Biochemist: The target is the hydrogenase maturation peptidase HycI from Chloroflexota: MPRVAFVGIGNEFNADDCVGPLIARKLAAKLKPRENVLILDAGTAPENFSGTLRKFQPDLVVLIDAVDMEQPVGTIAWLPWDAVEGMDAFTHGLPPSVLGAYLRQELGCEVGILGIQPASLTFDQPPAREVIASVTRMMGRIIKILNYQNY

The starting antibody Fv, with each chain numbered sequentially, is: VH: EVQLQQSGPGLVKPSQTLSLTCAISGDSINSASYTWNWIRQSPSRGLEWLGRTFVHYHGYNDYAVSVKSRITINPDTSKNQFSLQLNSVTPEDTAVYYCARVNIGGDSSVPYLALGVWGQGTMVTVSS VL: QAVVTQPASVSGSPGQSITISCTGTSSAIGRSPYISWYQQHPGKAPKLIIYEVSKRPSGISYRFSGSKSGNTASLTISGLQAEDEANYYCSSYSRHISFGGGTKVTVL

Structure prediction before any mutation:
């Protein structure tokens, strides 16, 4: 079974930029521990988890983040780690393409981005209702996929 | 107290390479929390961001489109400094050049995603 | 990349409040929380006075405040003083950093 790490990235105090941490926490609360699945709430400092990821030895790292794709609010998209290089789409200081390149080099793993289109990233504002609905749908899809793959 | 001290020549001939250095005191250049940036300001233009280096992330560099074919930013962790090289300069590259630090998330005690600490500036004239 | 624009100049009398606008796209301003303001006196490096739309770094007077509505960010200087006469630049942080053209503030 491929080893998969889900890494939630974002600033939970900046409205829809909370989606990464939120999905990670919801997955961790709902999934039974599994040897081949790691779930990390990395917040705004995913670099602090490189040691944890190295010990886990993932085949795939899934970065979960808000991505301004200029799509309807709550749109979910799977993006290659390098397809977003050059886009003014990211909502925190460490671009997923930089982190992705680093992780691929350091760990020899594949990296992908699971993005949700935000409505707002304004400090001290709640996330949009549509974005929360997409978090719930994404979590449900992840759980179903893991179950079908005998994780 | 973090300080950025710039050095380098103030006069460069057209077609040559502009080279500047920014020395860091009170902080380590090799931090996952920061990027190290170059900005310039011309008399006829405002401020222009040129690029940055993510030193902790294997020296990954990110450059402005307008200069990406001519620019190199090199960290030197042993000297706790980083440099700017701009090749094939023309008089349009005449500007005051600044280095600056940006907090990208690892330091909650400083302003986030803003140019919080600046070097003193270096006036560079490109002229025959 | 995103382009942000500012008025060329704003003036006010001592004690008044003035506001400098910074207008851009939805991606540069409207949806972005990473809007900063810099003050620059002649011959000096820029100095950060506002970050994340409305936050003040330590040591910055409460007379400086920031806000955003739609695609326009604003810097307000209340209780205008002679020392506030300077150039003011907004910036938008995204993949790259974009600066406005600057606003010269004159204290009458």

Structural biologist: All structures and mutation effects here are inferred from computational predictions, not measured.

Biochemist: The first candidate changes the light chain. What does L:p.Ser27Asn do?

Structural biologist: L:Ser27, in CDR-L1, grazes target Asp68. The mutation is predicted to be very harmful. No reliable binding arrangement emerges, and that faint original contact doesn't explain why.

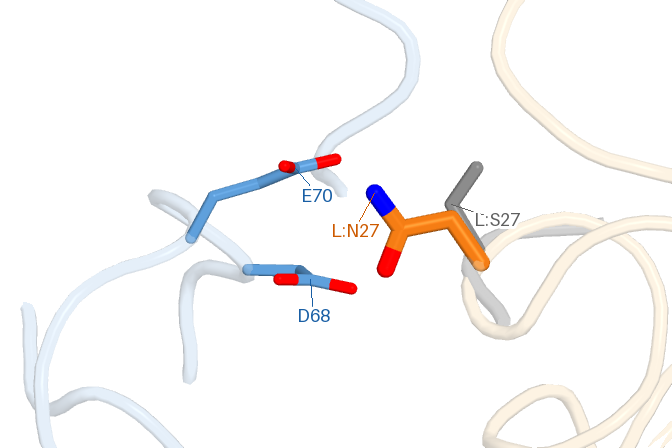
L:p.Ser27Asn is overlaid on the earlier pose, with the old side chain gray, the new one orange, and target Asp68 and Glu70 blue. Each close-up shows one of several predicted models, with close polar atoms joined by dashes; the description keeps to bonds found in a majority of the models.

Biochemist: And L:p.Ser27Arg?

Structural biologist: It replaces the same serine beside Asp68, and predicted binding is improved, making this the running best. Arginine hydrogen-bonds to the backbone of target Asp68 and lies against Glu70, forming a salt bridge. Its length and positive charge probably suit this acidic patch.

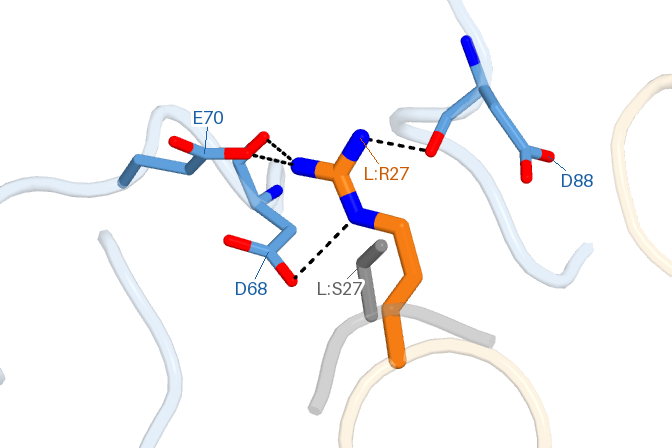
L:p.Ser27Arg is shown with target Asp68, Glu70 and Asp88.

Biochemist: What about H:p.Ile104Asn, in the heavy chain?

Structural biologist: H:Ile104, in CDR-H3, rests against target Gly93 and Leu94. The predicted effect is strongly negative, with no convincing complex. A polar amide is probably a poor substitute at this hydrophobic contact.

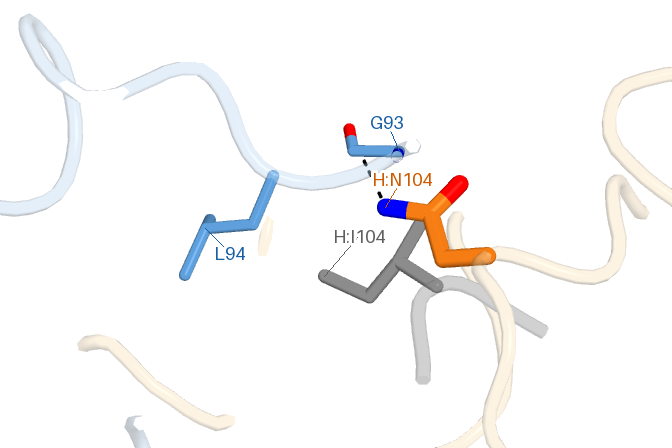
H:p.Ile104Asn appears beside target Gly93 and Leu94.

Biochemist: How does L:p.Tyr34Phe fare?

Structural biologist: L:Tyr34, in CDR-L1, contacts target Thr91 and hydrogen-bonds to its backbone. Removing the hydroxyl is predicted to be harmless. Phenylalanine leans on target Phe90 instead, perhaps offsetting the lost bond. Without a gain, the running best keeps tyrosine.

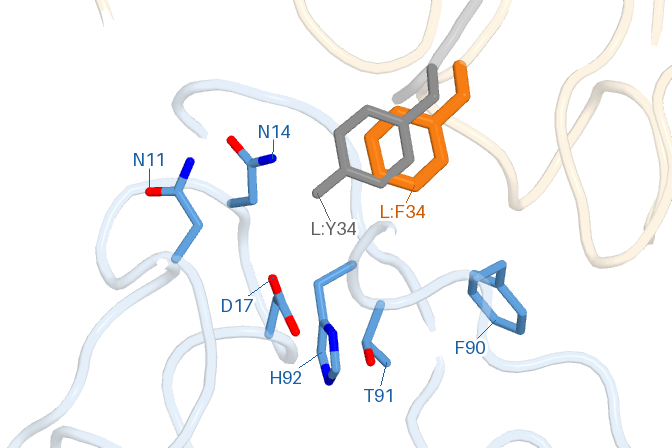
L:p.Tyr34Phe is drawn with target residues including Phe90, Thr91 and His92.

Biochemist: What happens with L:p.Arg31Lys?

Structural biologist: In CDR-L1, L:Arg31 makes a salt bridge to target Asp68 and a backbone-to-backbone hydrogen bond with Leu121. Predicted binding is essentially unchanged, so arginine stays. Lysine only brushes target Asp68, Ala119 and Leu121, suggesting that a nearby positive charge may be enough.

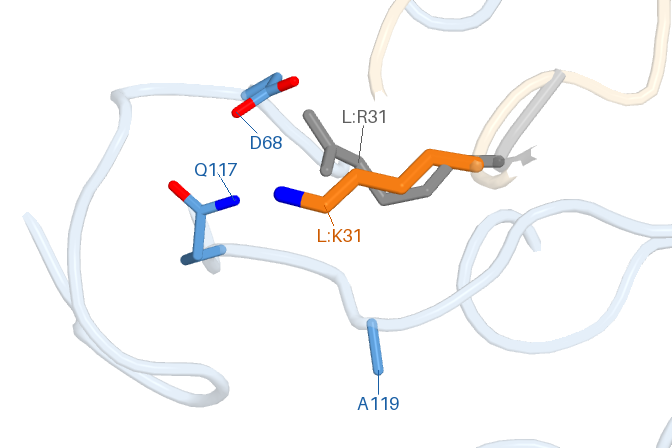
L:p.Arg31Lys is shown with target Asp68, Gln117 and Ala119.

Biochemist: And L:p.Arg31Glu?

Structural biologist: The same links to Asp68 and Leu121 are involved. Predicted binding is sharply reduced, and the antibody cannot be placed with confidence. Since lysine is tolerated, repulsion between glutamate and target Asp68 is a plausible cause.

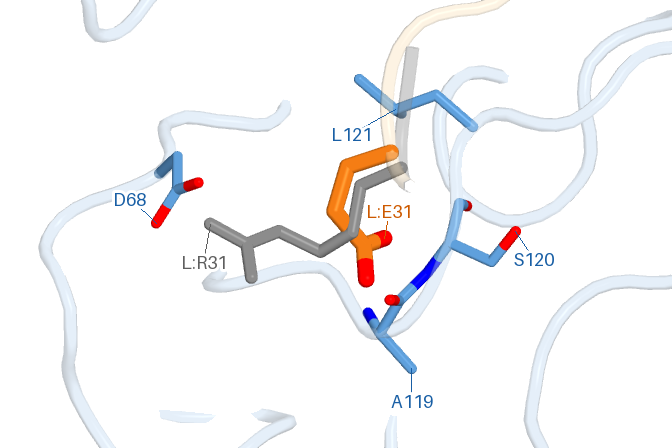
L:p.Arg31Glu is overlaid on the earlier pose near target Asp68, Ala119, Ser120 and Leu121.

Biochemist: What does H:p.Phe54Tyr do?

Structural biologist: H:Phe54, in CDR-H2, sits against target Leu94, Pro95 and Val98. The mutation is predicted to be helpful and joins the running best. Tyrosine keeps an aromatic ring on those same hydrophobic residues, so the contacts don't reveal why the hydroxyl helps.

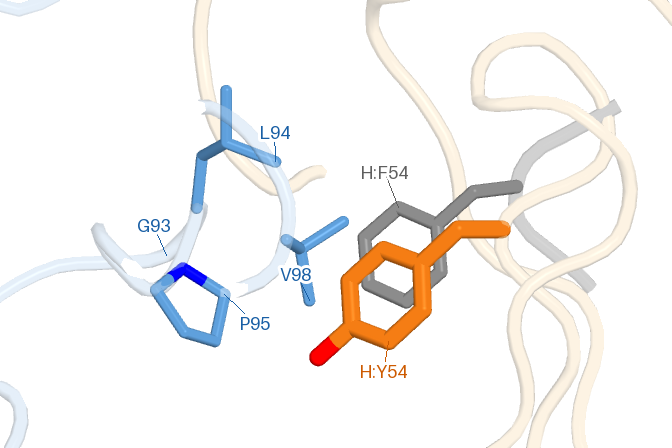
H:p.Phe54Tyr appears with target Gly93, Leu94, Pro95 and Val98.

Biochemist: How about H:p.Tyr57Arg, in the same loop?

Structural biologist: H:Tyr57 nestles against target Leu94, Val98 and Tyr102. The predicted effect is strongly negative, leaving no dependable pose. Arginine probably fits badly because it brings a charge to a largely nonpolar surface that the ring covered.

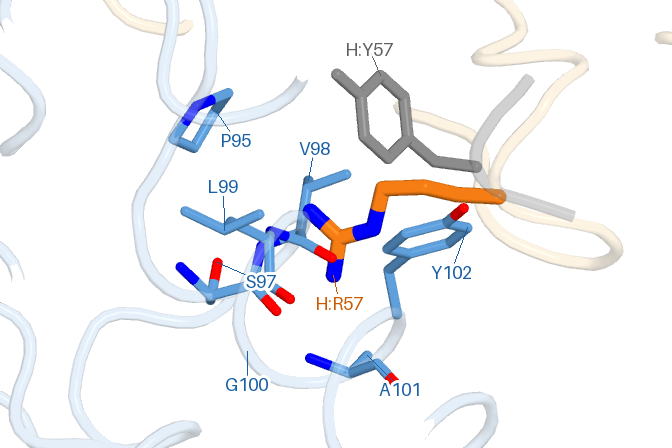
H:p.Tyr57Arg is overlaid on the earlier pose near target residues including Pro95, Val98 and Tyr102.

Biochemist: What comes of L:p.Ser94Gln?

Structural biologist: L:Ser94, in CDR-L3, hydrogen-bonds to target Asp88. Predicted binding stays about level, and the mutation isn't kept. Glutamine merely skims target Phe90. L:Arg95 loses its backbone bond to target Asp88 but gains a hydrogen bond to Ser97, while L:Lys55 loses contact with target Phe123. These shifts may roughly cancel.

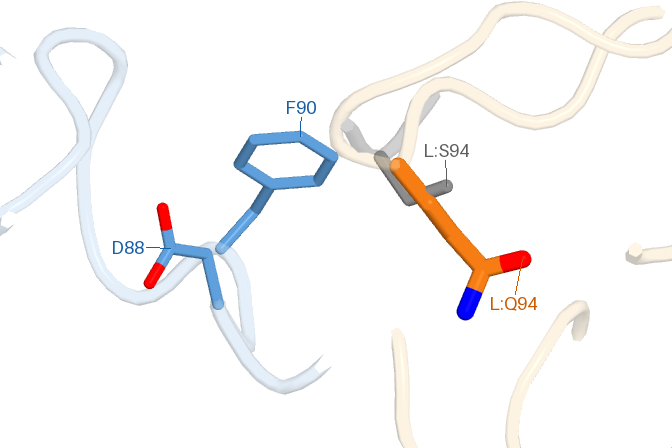
L:p.Ser94Gln is drawn beside target Asp88 and Phe90.

Biochemist: And H:p.His56Trp?

Structural biologist: H:His56, in CDR-H2, makes only glancing contact with target Tyr102. Tryptophan is predicted to be very harmful, and no trustworthy complex results. Its larger ring system may not fit, though the contacts don't establish that.

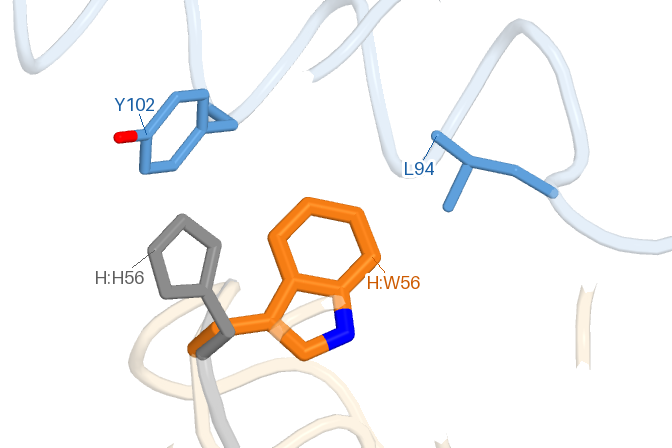
H:p.His56Trp is overlaid on the earlier pose with target Leu94 and Tyr102.

Biochemist: What about H:p.Ile104Leu?

Structural biologist: This is the isoleucine against target Gly93 and Leu94. The swap is predicted to be harmless, but isn't carried forward. Leucine retains the Gly93 contact, while H:His58 stops packing against target Glu106. Set beside the asparagine result, this suggests that hydrophobicity matters more here than exact shape.

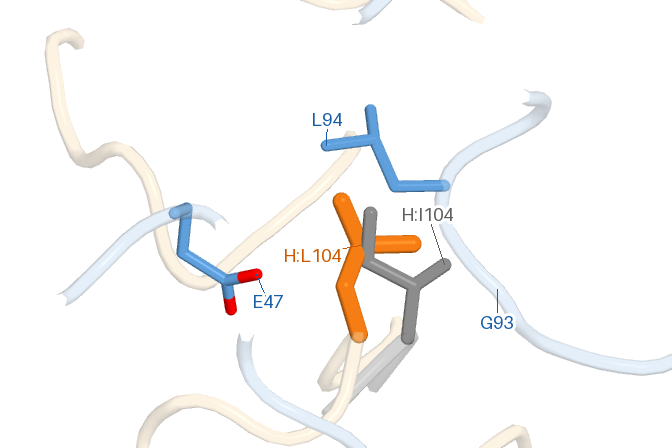
H:p.Ile104Leu is shown with target Glu47, Gly93 and Leu94.

Biochemist: How does H:p.Tyr57Trp fare?

Structural biologist: The tyrosine covers target Leu94, Val98 and Tyr102. Predicted binding is about the same, so tyrosine remains. Tryptophan keeps Leu94 and Tyr102 and trades Val98 for target Pro46. Unlike arginine, it preserves an aromatic face, which this site appears to prefer.

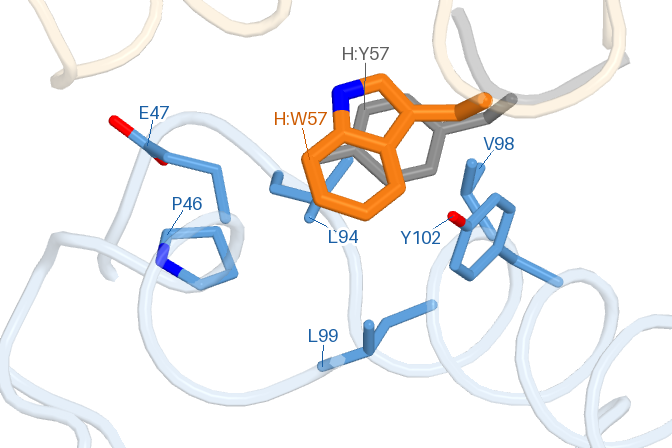
H:p.Tyr57Trp appears among target residues including Pro46, Leu94, Val98 and Tyr102.

Biochemist: What does the pair H:p.Tyr54Asn/L:p.Ser94Asp do?

Structural biologist: H:Tyr54 lies on target Leu94, Pro95 and Val98, and L:Ser94 hydrogen-bonds to target Asp88. Predicted binding is greatly reduced, with no credible placement. Asparagine may forfeit hydrophobic packing, and aspartate may repel Asp88, but this candidate cannot separate their effects.

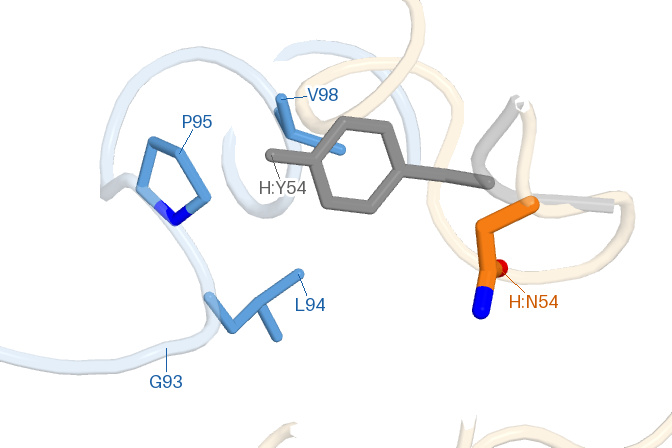
H:p.Tyr54Asn is overlaid on the earlier pose beside target Gly93, Leu94, Pro95 and Val98.

Biochemist: And the pair H:p.Gly105Ser/L:p.Ser94Thr?

Structural biologist: H:Gly105, in CDR-H3, lightly touches target Thr44 and Glu47, while L:Ser94 has its bond to target Asp88. The predicted effect is positive, and both mutations enter the running best. H:Ser105 hydrogen-bonds to Glu47, and L:Thr94 keeps the Asp88 bond while adding packing there.

Further hydrogen bonds join the backbones of H:Gly106 and target Thr44, H:Asp107 to target Asn48, and L:Arg95 to target Ser97, although L:Lys55 loses contact with target Phe123. The richer polar network probably helps, but neither mutation can take the credit alone.

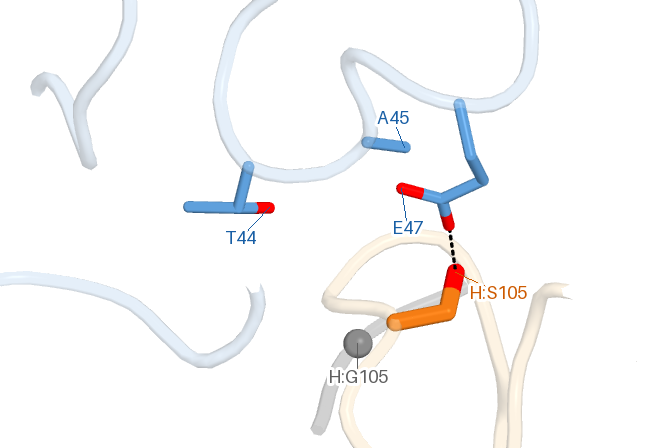
H:p.Gly105Ser is drawn with target Thr44, Ala45 and Glu47.

Biochemist: What happens with H:p.Asp107Gly?

Structural biologist: H:Asp107, in CDR-H3, holds that hydrogen bond to target Asn48. The predicted effect is roughly neutral, so aspartate stays. Glycine just grazes target Thr44, and L:Tyr34 loses its packing against target Thr91. The Asn48 bond seems dispensable.

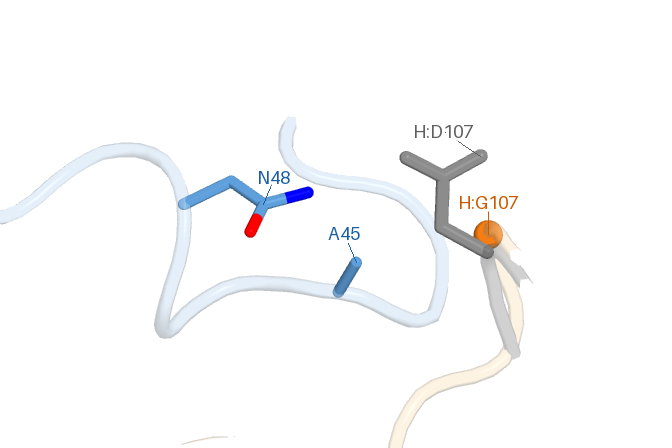
H:p.Asp107Gly is shown near target Ala45 and Asn48.

Biochemist: Which design comes out best overall?

Structural biologist: The one carrying H:p.Phe54Tyr/H:p.Gly105Ser/L:p.Ser27Arg/L:p.Ser94Thr. Its predicted binding is greatly improved over the start, with moderate confidence in the modelled interface. Its sequence is: VH: EVQLQQSGPGLVKPSQTLSLTCAISGDSINSASYTWNWIRQSPSRGLEWLGRTYVHYHGYNDYAVSVKSRITINPDTSKNQFSLQLNSVTPEDTAVYYCARVNISGDSSVPYLALGVWGQGTMVTVSS VL: QAVVTQPASVSGSPGQSITISCTGTSRAIGRSPYISWYQQHPGKAPKLIIYEVSKRPSGISYRFSGSKSGNTASLTISGLQAEDEANYYCSSYTRHISFGGGTKVTVL

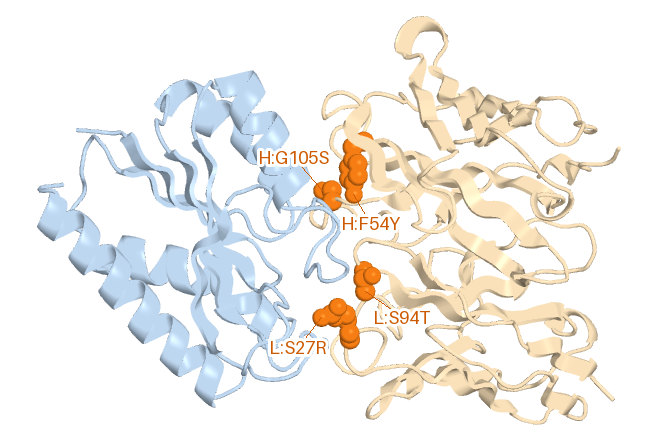
The whole final complex shows the target in pale blue and the binder in pale orange, with side chains that differ from the start as orange spheres.

Biochemist: So what does this target want from a binder?

Structural biologist: The predictions favor covering the target surface formed by Gly93, Leu94, Pro95, Val98 and Tyr102 with aromatic and aliphatic side chains: H:Tyr54, tyrosine or tryptophan at H:57, and isoleucine or leucine at H:104. Near target Asp68 and Glu70 they favor positive charge, with arginine at L:27 and arginine or lysine at L:31. Either tyrosine or phenylalanine serves at L:34.

They also favor the small hydroxyl-bearing pair H:Ser105 and L:Thr94, facing target Glu47 and Asp88. H:His58, H:Tyr60 and L:Arg95 add modelled hydrogen bonds, though their importance is untested.

The predictions argue against asparagine at H:104 or L:27, arginine at H:57, tryptophan at H:56, glutamate at L:31, and asparagine at H:54 combined with aspartate at L:94. As L:27 and H:56 suggest, even a position with little contact may not be free to vary.